Scientist: How does a nanobody grip a surface where aromatic rings sit among charged side chains and exposed backbone? That is the problem posed by our target, a Eubacteriales domain of unknown function described from an E. rectale gene.

Target: MGTENLKRHIYDTVKEWQMKIGSLDESIGLYYPAESLKSLLGLEQSATRRQLDGALEKFCREVYPQLGETAFSCQGERYCIEIPEKGCAYIAEEIPEPEFLKNFLSAISDGEHSLERVRRCFSDFADKYGESYREEDREAEGMGCVFCFENDDFEPYVYCVESDEFGLTYHRFTREDYEELSR

Starting nanobody: EVQLVESGGGVVQPGGSLRLSCAASGFTIRGYRMYWYRQAAGIERELIASINFNGITDYVDSVKGRFTISRDNSENTMYLQMNSLRAEDTGLYYCTAKATSNLGPGEPFKTYWGQGTLVTVSS

Predicted structure:
Amino acid sequence: MGTENLKRHIYDTVKEWQMKIGSLDESIGLYYPAESLKSLLGLEQSATRRQLDGALEKFCREVYPQLGETAFSCQGERYCIEIPEKGCAYIAEEIPEPEFLKNFLSAISDGEHSLERVRRCFSDFADKYGESYREEDREAEGMGCVFCFENDDFEPYVYCVESDEFGLTYHRFTREDYEELSR
Amino acid sequence: EVQLVESGGGVVQPGGSLRLSCAASGFTIRGYRMYWYRQAAGIERELIASINFNGITDYVDSVKGRFTISRDNSENTMYLQMNSLRAEDTGLYYCTAKATSNLGPGEPFKTYWGQGTLVTVSS
């Protein structure tokens, strides 16, 4: 059944938020393009809106034991999935902080304009686990410098890192989302 | 709909103080790097201060020690405390935020701007 990928992505995204700003007693809305949800739910891109909504209703029922009463809505070209306070608390207590993300958030700490700490973060983690990563300069396209591990099963996210006068900022995407935005 | 609204500008004598506010709606500011820019007449906007998601702040040299950026997450508002104001601090002050990909209705890579608040330092 195609619910595990979306659940993993929700866990990863909520955990990222909690690592950045701390665990909070409130719900959180996560915004997805419809194409991303179809992929994460194992639907064909040709699936209709009604088919996607049905899969999301099933998803919300299936994750109830862990996340509580989740809900979804369509806002323009994107869906919003609302994770209730109880689900956020579950993730805070039961989902461990990913080791790479902890190292990455440290590498983008304030005052650092150079990508060298980010490169070292990727290379050290890749070496530790026998993996490889790639880096691509996409500054001309407004996407900064793009990093990802070659092995999707190891780390499925693409990290777009931008530099300004005061340091680094980033955006994290699934590979499919990145490919859609970079077309 | 993401919106930023600045307030607190006004006329002040050199050496005086002002506190600017940037009220945000449509997203929660605590996960974002936020910035203050200023623009004097006939000059390009200049970045003057930032506060990151972890609360670490940075300033350009011309305001360091005189300006303090802060935020109040419960009010969803960022502040710029401006002390020891000088004539060259006169200008239109803007706050900005850069959207994240999944944590608000904003579009990835987009920078959101307020309309600005005017600060005039004159004797």
């Amino acid at each position: 059944m195609g619910t595990e990928n979306l659940k993993r992505h929700i866990y990863d995204t909520v955990k990222e938020w909690q690592m950045k700003i701390g665990s909070l007693d409130e719900s959180i809305g996560l915004y997805y393009p419809a194409e991303s949800l179809k992929s994460l739910l194992g639907l064909e891109q040709s699936a209709t809106r009604r088919q996607l909504d049905g899969a999301l209703e099933k998803f919300c029922r299936e994750v109830y034991p862990q996340l509580g009463e989740t809900a979804f809505s369509c806002q323009g070209e994107r869906y919003c999935i609302e994770i209730p306070e109880k689900g956020c608390a579950y993730i805070a207590e039961e989902i461990p902080e990913p080791e790479f993300l902890k190292n990455f958030l440290s590498a983008i700490s304030d005052g650092e304009h150079s990508l060298e700490r980010v490169r070292r973060c990727f290379s050290d983690f890749a070496d530790k686990y026998g993996e490889s990563y790639r880096e691509e300069d996409r500054e001309a396209e407004g996407m900064g410098c793009v990093f990802c591990f070659e092995n999707d099963d190891f780390e499925p996210y693409v990290y777009c890192v931008e530099s300004d006068e005061f340091g680094l900022t980033y955006h994290r995407f699934t590979r499919e989302d990145y490919e859609e935005l970079s077309r | 709909e993401v919106q930023l609204v600045e307030s607190g500008g006004g006329v002040v004598q050199p050496g005086g103080s002002l506190r600017l506010s940037c009220a945000a709606s449509g997203f929660t500011i605590r996960g974002y790097r936020m910035y203050w820019y200023r623009q004097a007449a006939g000059i390009e906007r200049e970045l003057i201060a930032s506060i990151n998601f972890n609360g670490i702040t940075d300033y350009v040299d011309s305001v360091k020690g005189r300006f303090t950026i802060s935020r109040d997450n419960s009010e969803n508002t960022m502040y710029l405390q401006m002390n020891s104001l000088r004539a060259e601090d006169t200008g239109l002050y803007y706050c900005t935020a850069k959207a994240t990909s999944n944590l608000g209705p904003g579009e990835p890579f987009k920078t959101y701007w307020g309309q600005g608040t005017l600060v005039t330092v004159s004797s």

Colleague: It must cover the rings while giving buried polar groups partners. All structures and binding outcomes here are computed, and none is measured. Numbering runs sequentially along each chain.

Scientist: Binder Tyr59 in CDR2 grazes target Phe166, while Phe109 in CDR3 rests against target Met143, Cys160, His171 and Phe173. Can Y59E/F109H be regarded as beneficial for engagement?

Colleague: No, it is predicted to be detrimental, and no reliable pose emerges. Histidine may be too polar for that largely hydrophobic patch, though either mutation could be responsible.

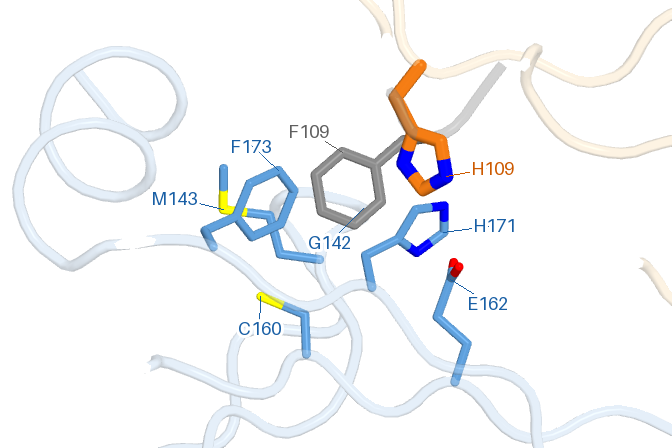
F109H overlaid on the earlier pose, with the old side chain gray, the new one orange, and target residues including Met143 and Phe173 blue. Throughout, dashed lines are the polar contacts of just the one model drawn; a bond that most other predictions lack is treated as absent in the text.

Scientist: Binder Arg33 in CDR1 hydrogen-bonds to the target backbone at Phe166 and Leu168 and touches Thr169. Binder Asn102 bonds to target Tyr31's backbone. Would R33K/N102S be preferred over the reference, our best design so far?

Colleague: No; neither is predicted to bind better. Lys33 keeps target Thr169 and forms a salt bridge with Asp164, while Ser102 only brushes target His9 and Tyr31. Gains and losses may cancel.

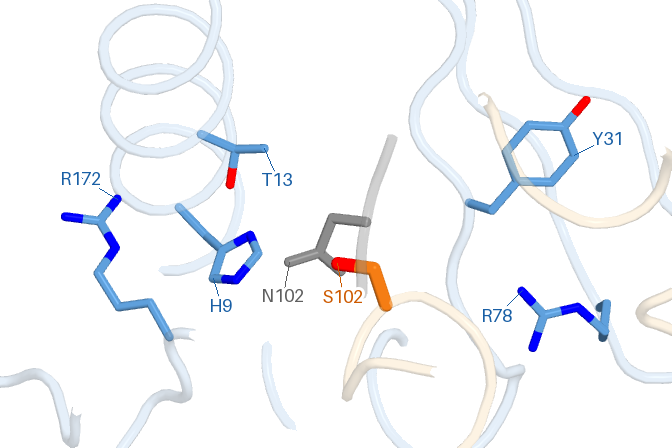
N102S beside target His9, Thr13 and Tyr31.

Scientist: Binder Ser50 lies against target Phe166, and binder Thr100 skims target Lys20 and His171. Would S50T/T100N make the binder better?

Colleague: Probably not; predicted binding looks unchanged. Thr50 still meets target Phe166 and Asn100 skims His171, so these polar replacements seem to do similar jobs, although binder Gly106 loses its bond to target Arg78.

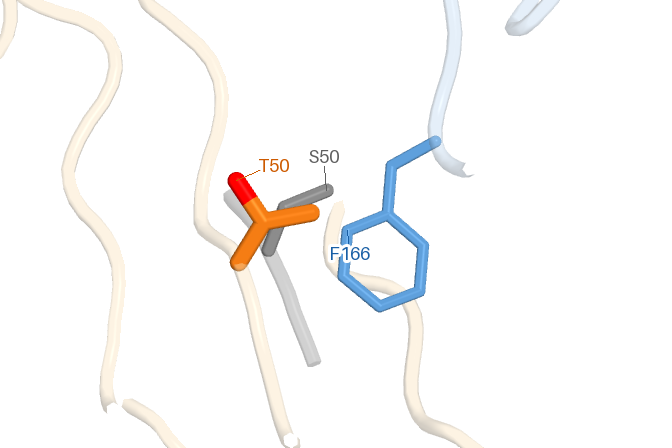
S50T beside target Phe166.

Scientist: Binder Ile56 in CDR2 has no lasting contact, and Pro105 in CDR3 leans on target Tyr31. Is I56R/P105F beneficial?

Colleague: No, it is computed to be inconsequential. Arg56 bonds to target Asp110's backbone, but Phe105 merely grazes target Arg78, and binder Asn102 loses its backbone pairing with target Tyr31. One loop's gain may offset the other's loss.

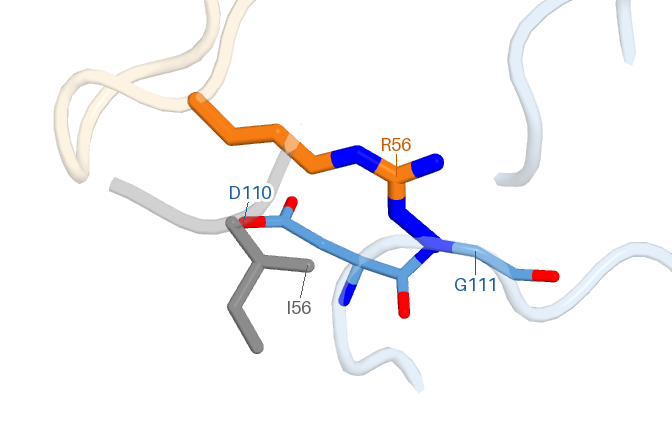
I56R near target Asp110 and Gly111.

Scientist: Binder Gly104 lightly touches target Tyr31 and Arg78, and binder Phe109 covers the patch around target Phe173. Would G104Y/F109V be preferred?

Colleague: No, the reference is predicted to bind far better, and the variant's placement is uncertain. Valine may underfill the patch, or tyrosine may strain the loop; their effects are not separated.

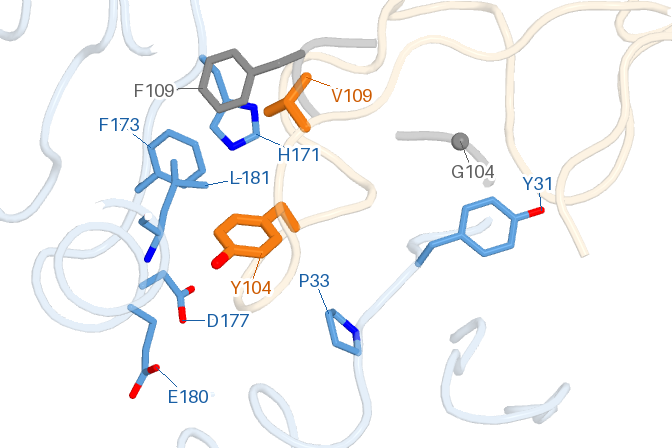
G104Y/F109V with target Tyr31, Pro33, His171 and Phe173.

Scientist: Binder Arg30 in CDR1 touches target Ile21 and forms a salt bridge with Glu26, while binder Ile56 remains unengaged. Would R30I/I56R improve the binder?

Colleague: Probably, yes; predicted binding improves, and this becomes the reference. Ile30 nestles against target Trp17, Ile21 and Ile28, and Arg56 bonds to target Asp110's backbone. The pose shifts, letting binder Gly26 and Thr28 bond to target Arg78 and Gly29, respectively. Isoleucine plausibly suits that hydrophobic cluster, but neither mutation appears alone, so the credit stays with the pair.

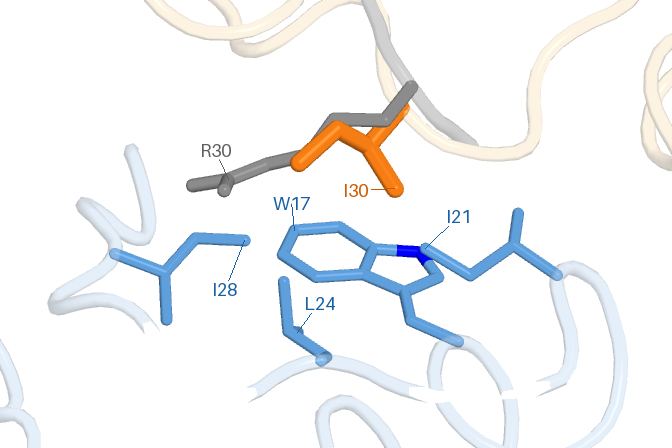
R30I near target Trp17, Ile21 and Ile28, with the old binder overlaid on the new pose.

Scientist: Binder Gly31's backbone bonds to target Lys20, and binder Gly104 now lacks a steady partner. Can G31V/G104P be considered beneficial?

Colleague: Yes, it is predicted to be beneficial, and both mutations join the reference. Val31 meets target Trp17, and Pro104 meets target His9 and Tyr32. In the shifted pose, binder Lys98 also reaches target Thr169. Replacing the glycines adds nonpolar surface and may stiffen the loops, lowering the cost of ordering them.

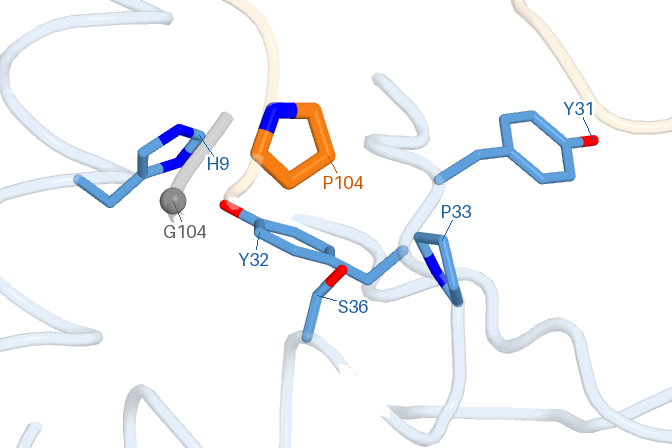
G104P near target His9 and Tyr32, with the old binder overlaid on the new pose.

Scientist: Besides touching Thr169, binder Lys98 forms a salt bridge with target Glu162. Binder Asn102 now sits against target His9 and Arg172, hydrogen-bonding to Thr13, Glu16 and Tyr157. Would K98L/N102Y be preferred?

Colleague: No, the reference is expected to bind far better. The pose moves, leaving Leu98 at target His171 and Tyr102 at target His9, Tyr32, Pro33 and Arg78. Leucine cannot replace the salt bridge, and tyrosine is probably too large for asparagine's polar niche.

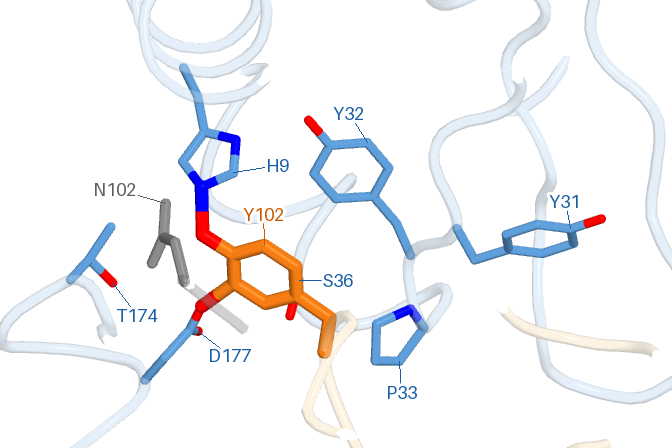
N102Y near target His9, Tyr32 and Pro33, with the old binder overlaid on the new pose.

Scientist: In CDR3, Ala99 skims target Thr169, Tyr170 and His171, and Ser101 pairs backbone to backbone with target Arg172. Would A99G/S101Q make the binder better?

Colleague: Probably not; the prediction looks worse. Gly99 bonds to target His171 and Gln101 to target Trp17, but position 101's backbone pairing disappears, and binder Thr100 leaves target Tyr170. The loop may sit less well along that strand.

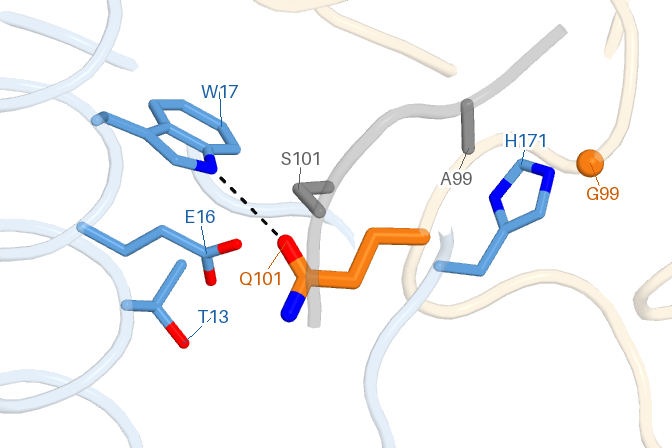
A99G/S101Q near target Trp17 and His171, with the old binder overlaid on the new pose.

Scientist: Binder Leu103 rests on target His171 and Phe173, its backbone bonding to His9 and Arg172. Binder Glu107 forms a salt bridge with target Arg78. Does L103F/E107F benefit engagement?

Colleague: No, it is modelled as detrimental. The pose shifts, Phe103 moves to target Ser36 and Asp177, and Phe107 makes only glancing contacts. The added rings apparently fail to repay the lost salt bridge and leucine's fit.

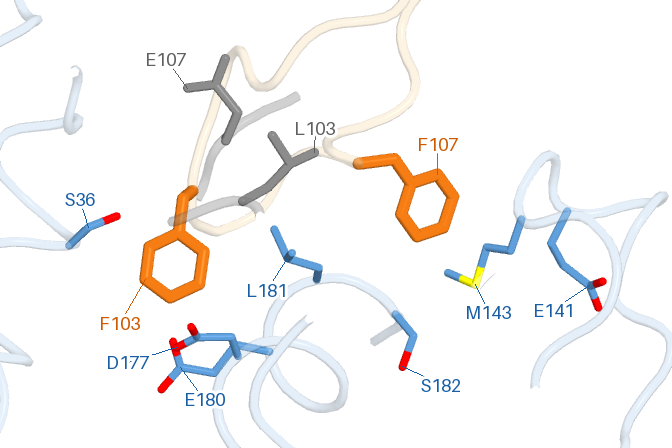
L103F/E107F near target Ser36, Met143 and Asp177, with the old binder overlaid on the new pose.

Scientist: Binder Thr28 touches target Trp17 and bonds to Gly29's backbone, while Asn54 in CDR2 brushes target Asp110. Would T28K/N54Y be preferred?

Colleague: No, the reference is predicted to bind better. Lys28 lies against target Tyr31 instead, and Tyr54 against target Lys20. A long lysine may be unable to reproduce threonine's close backbone bond, though the tyrosine could also contribute.

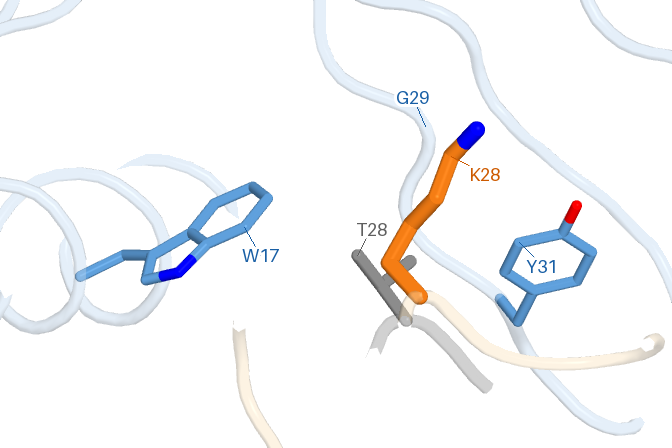
T28K with target Trp17, Gly29 and Tyr31.

Scientist: Binder Phe27 in CDR1 grazes target Tyr31, and Phe53 in CDR2 covers target Lys20 and Ile21. Would F27S/F53R improve the binder?

Colleague: Probably not; predicted binding looks far worse. Ser27 still grazes target Tyr31, and Arg53 scarcely reaches Ile21. Arginine may be unwelcome beside the target's positive Lys20, and removing Phe27 may deprive CDR1 of internal support.

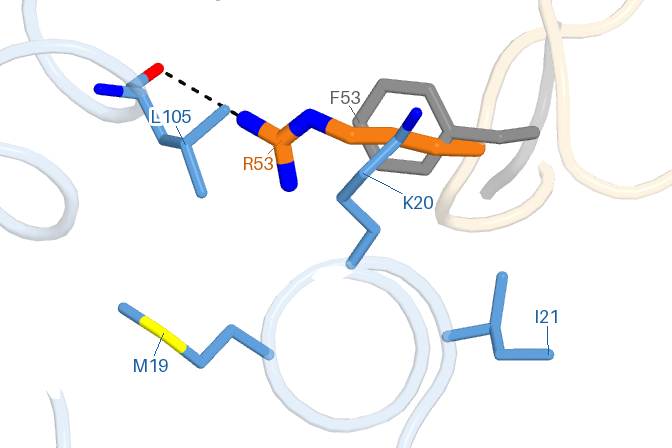
F53R beside target Lys20 and Ile21.

Scientist: Binder Ala99 skims the strand around target Tyr170, and binder Pro104 rests on target His9 and Tyr32. Can A99E/P104F be regarded as beneficial?

Colleague: No, it is predicted to be detrimental. Glu99 gains a salt bridge with target Arg78 and Phe104 meets target Pro33, but the pose shifts and binder Thr100 loses its bonds to target Lys20. Rearranging CDR3 probably costs more than the new contacts return.

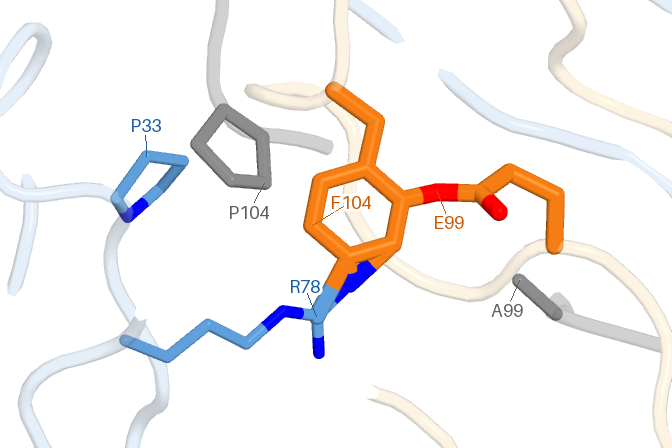
A99E/P104F near target Pro33 and Arg78, with the old binder overlaid on the new pose.

Scientist: Binder Arg56 touches target Asp110 and bonds to its backbone, while binder Ser101 pairs with target Arg172's backbone. Would R56H/S101H be preferred?

Colleague: No; neither is expected to bind better, so the reference stays. His56 still touches target Asp110, without the bond. His101 keeps the backbone pairing that Gln101 loses, which may explain why it is tolerated.

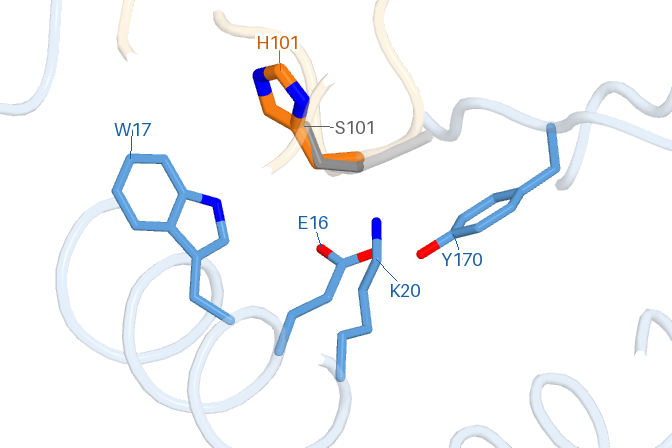
S101H among target Glu16, Trp17, Lys20 and Tyr170.

Scientist: Binder Thr28 and Val31 both contact target Trp17, and Thr28 also bonds to target Gly29. Would T28K/V31K make the binder better?

Colleague: Probably not; it is predicted to be far worse. There is no trustworthy pose to explain why, but putting charges against the target's hydrophobic Trp17 region is plausibly costly.

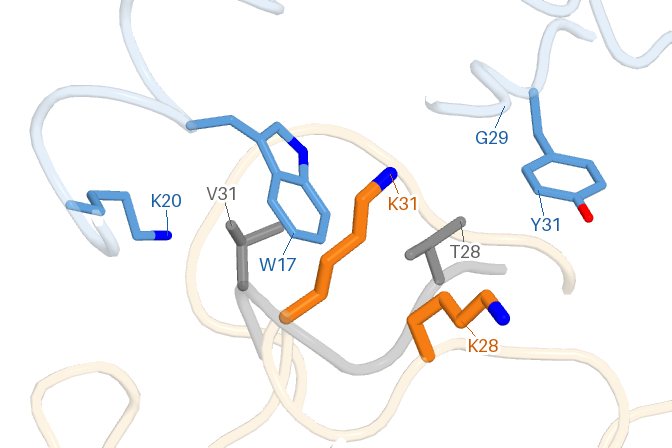
T28K/V31K with target Trp17, Lys20, Gly29 and Tyr31.

Scientist: Which design is best overall?

Colleague: The one carrying R30I/G31V/I56R/G104P, predicted to bind far better than the start, with a confidently modelled interface.

Final nanobody: EVQLVESGGGVVQPGGSLRLSCAASGFTIIVYRMYWYRQAAGIERELIASINFNGRTDYVDSVKGRFTISRDNSENTMYLQMNSLRAEDTGLYYCTAKATSNLPPGEPFKTYWGQGTLVTVSS

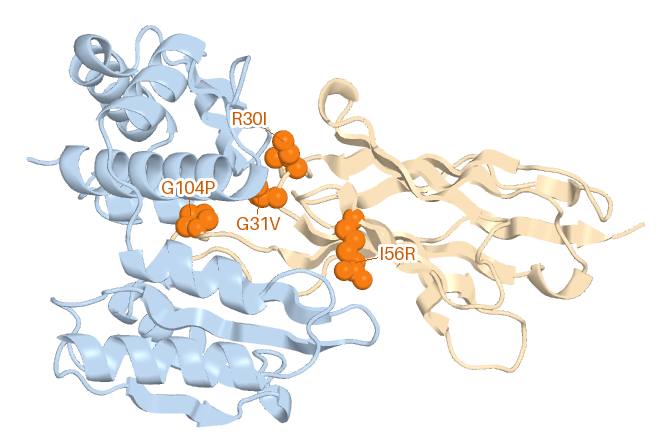
The final complex, with the target pale blue, the binder pale orange and the mutated side chains as orange spheres.

Scientist: What does this target want from a binder?

Colleague: Since the mutations come in pairs, individual roles are inferences. The predictions favor hydrophobic side chains at binder positions 30, 31 and 53, against the target helix bearing Trp17 and Ile21, with a short polar Thr28 alongside. Binder Arg33, Leu47, Ser50, Asp58 and Val60 surround target Phe166, and either arginine or histidine at 56 reaches target Asp110.

In CDR3, they favor charged Lys98 and Glu107 opposite target Glu162 and Arg78, a compact polar Asn102, proline at 104, and hydrophobic Leu103 and Phe109 over target His171 and Phe173. They also favor keeping this loop's backbone bonded to target Tyr170 and Arg172. They argue against adding positive charges beside the hydrophobic helix face, replacing Phe109 with something smaller or more polar, and introducing bulky rings at binder positions 102 to 104.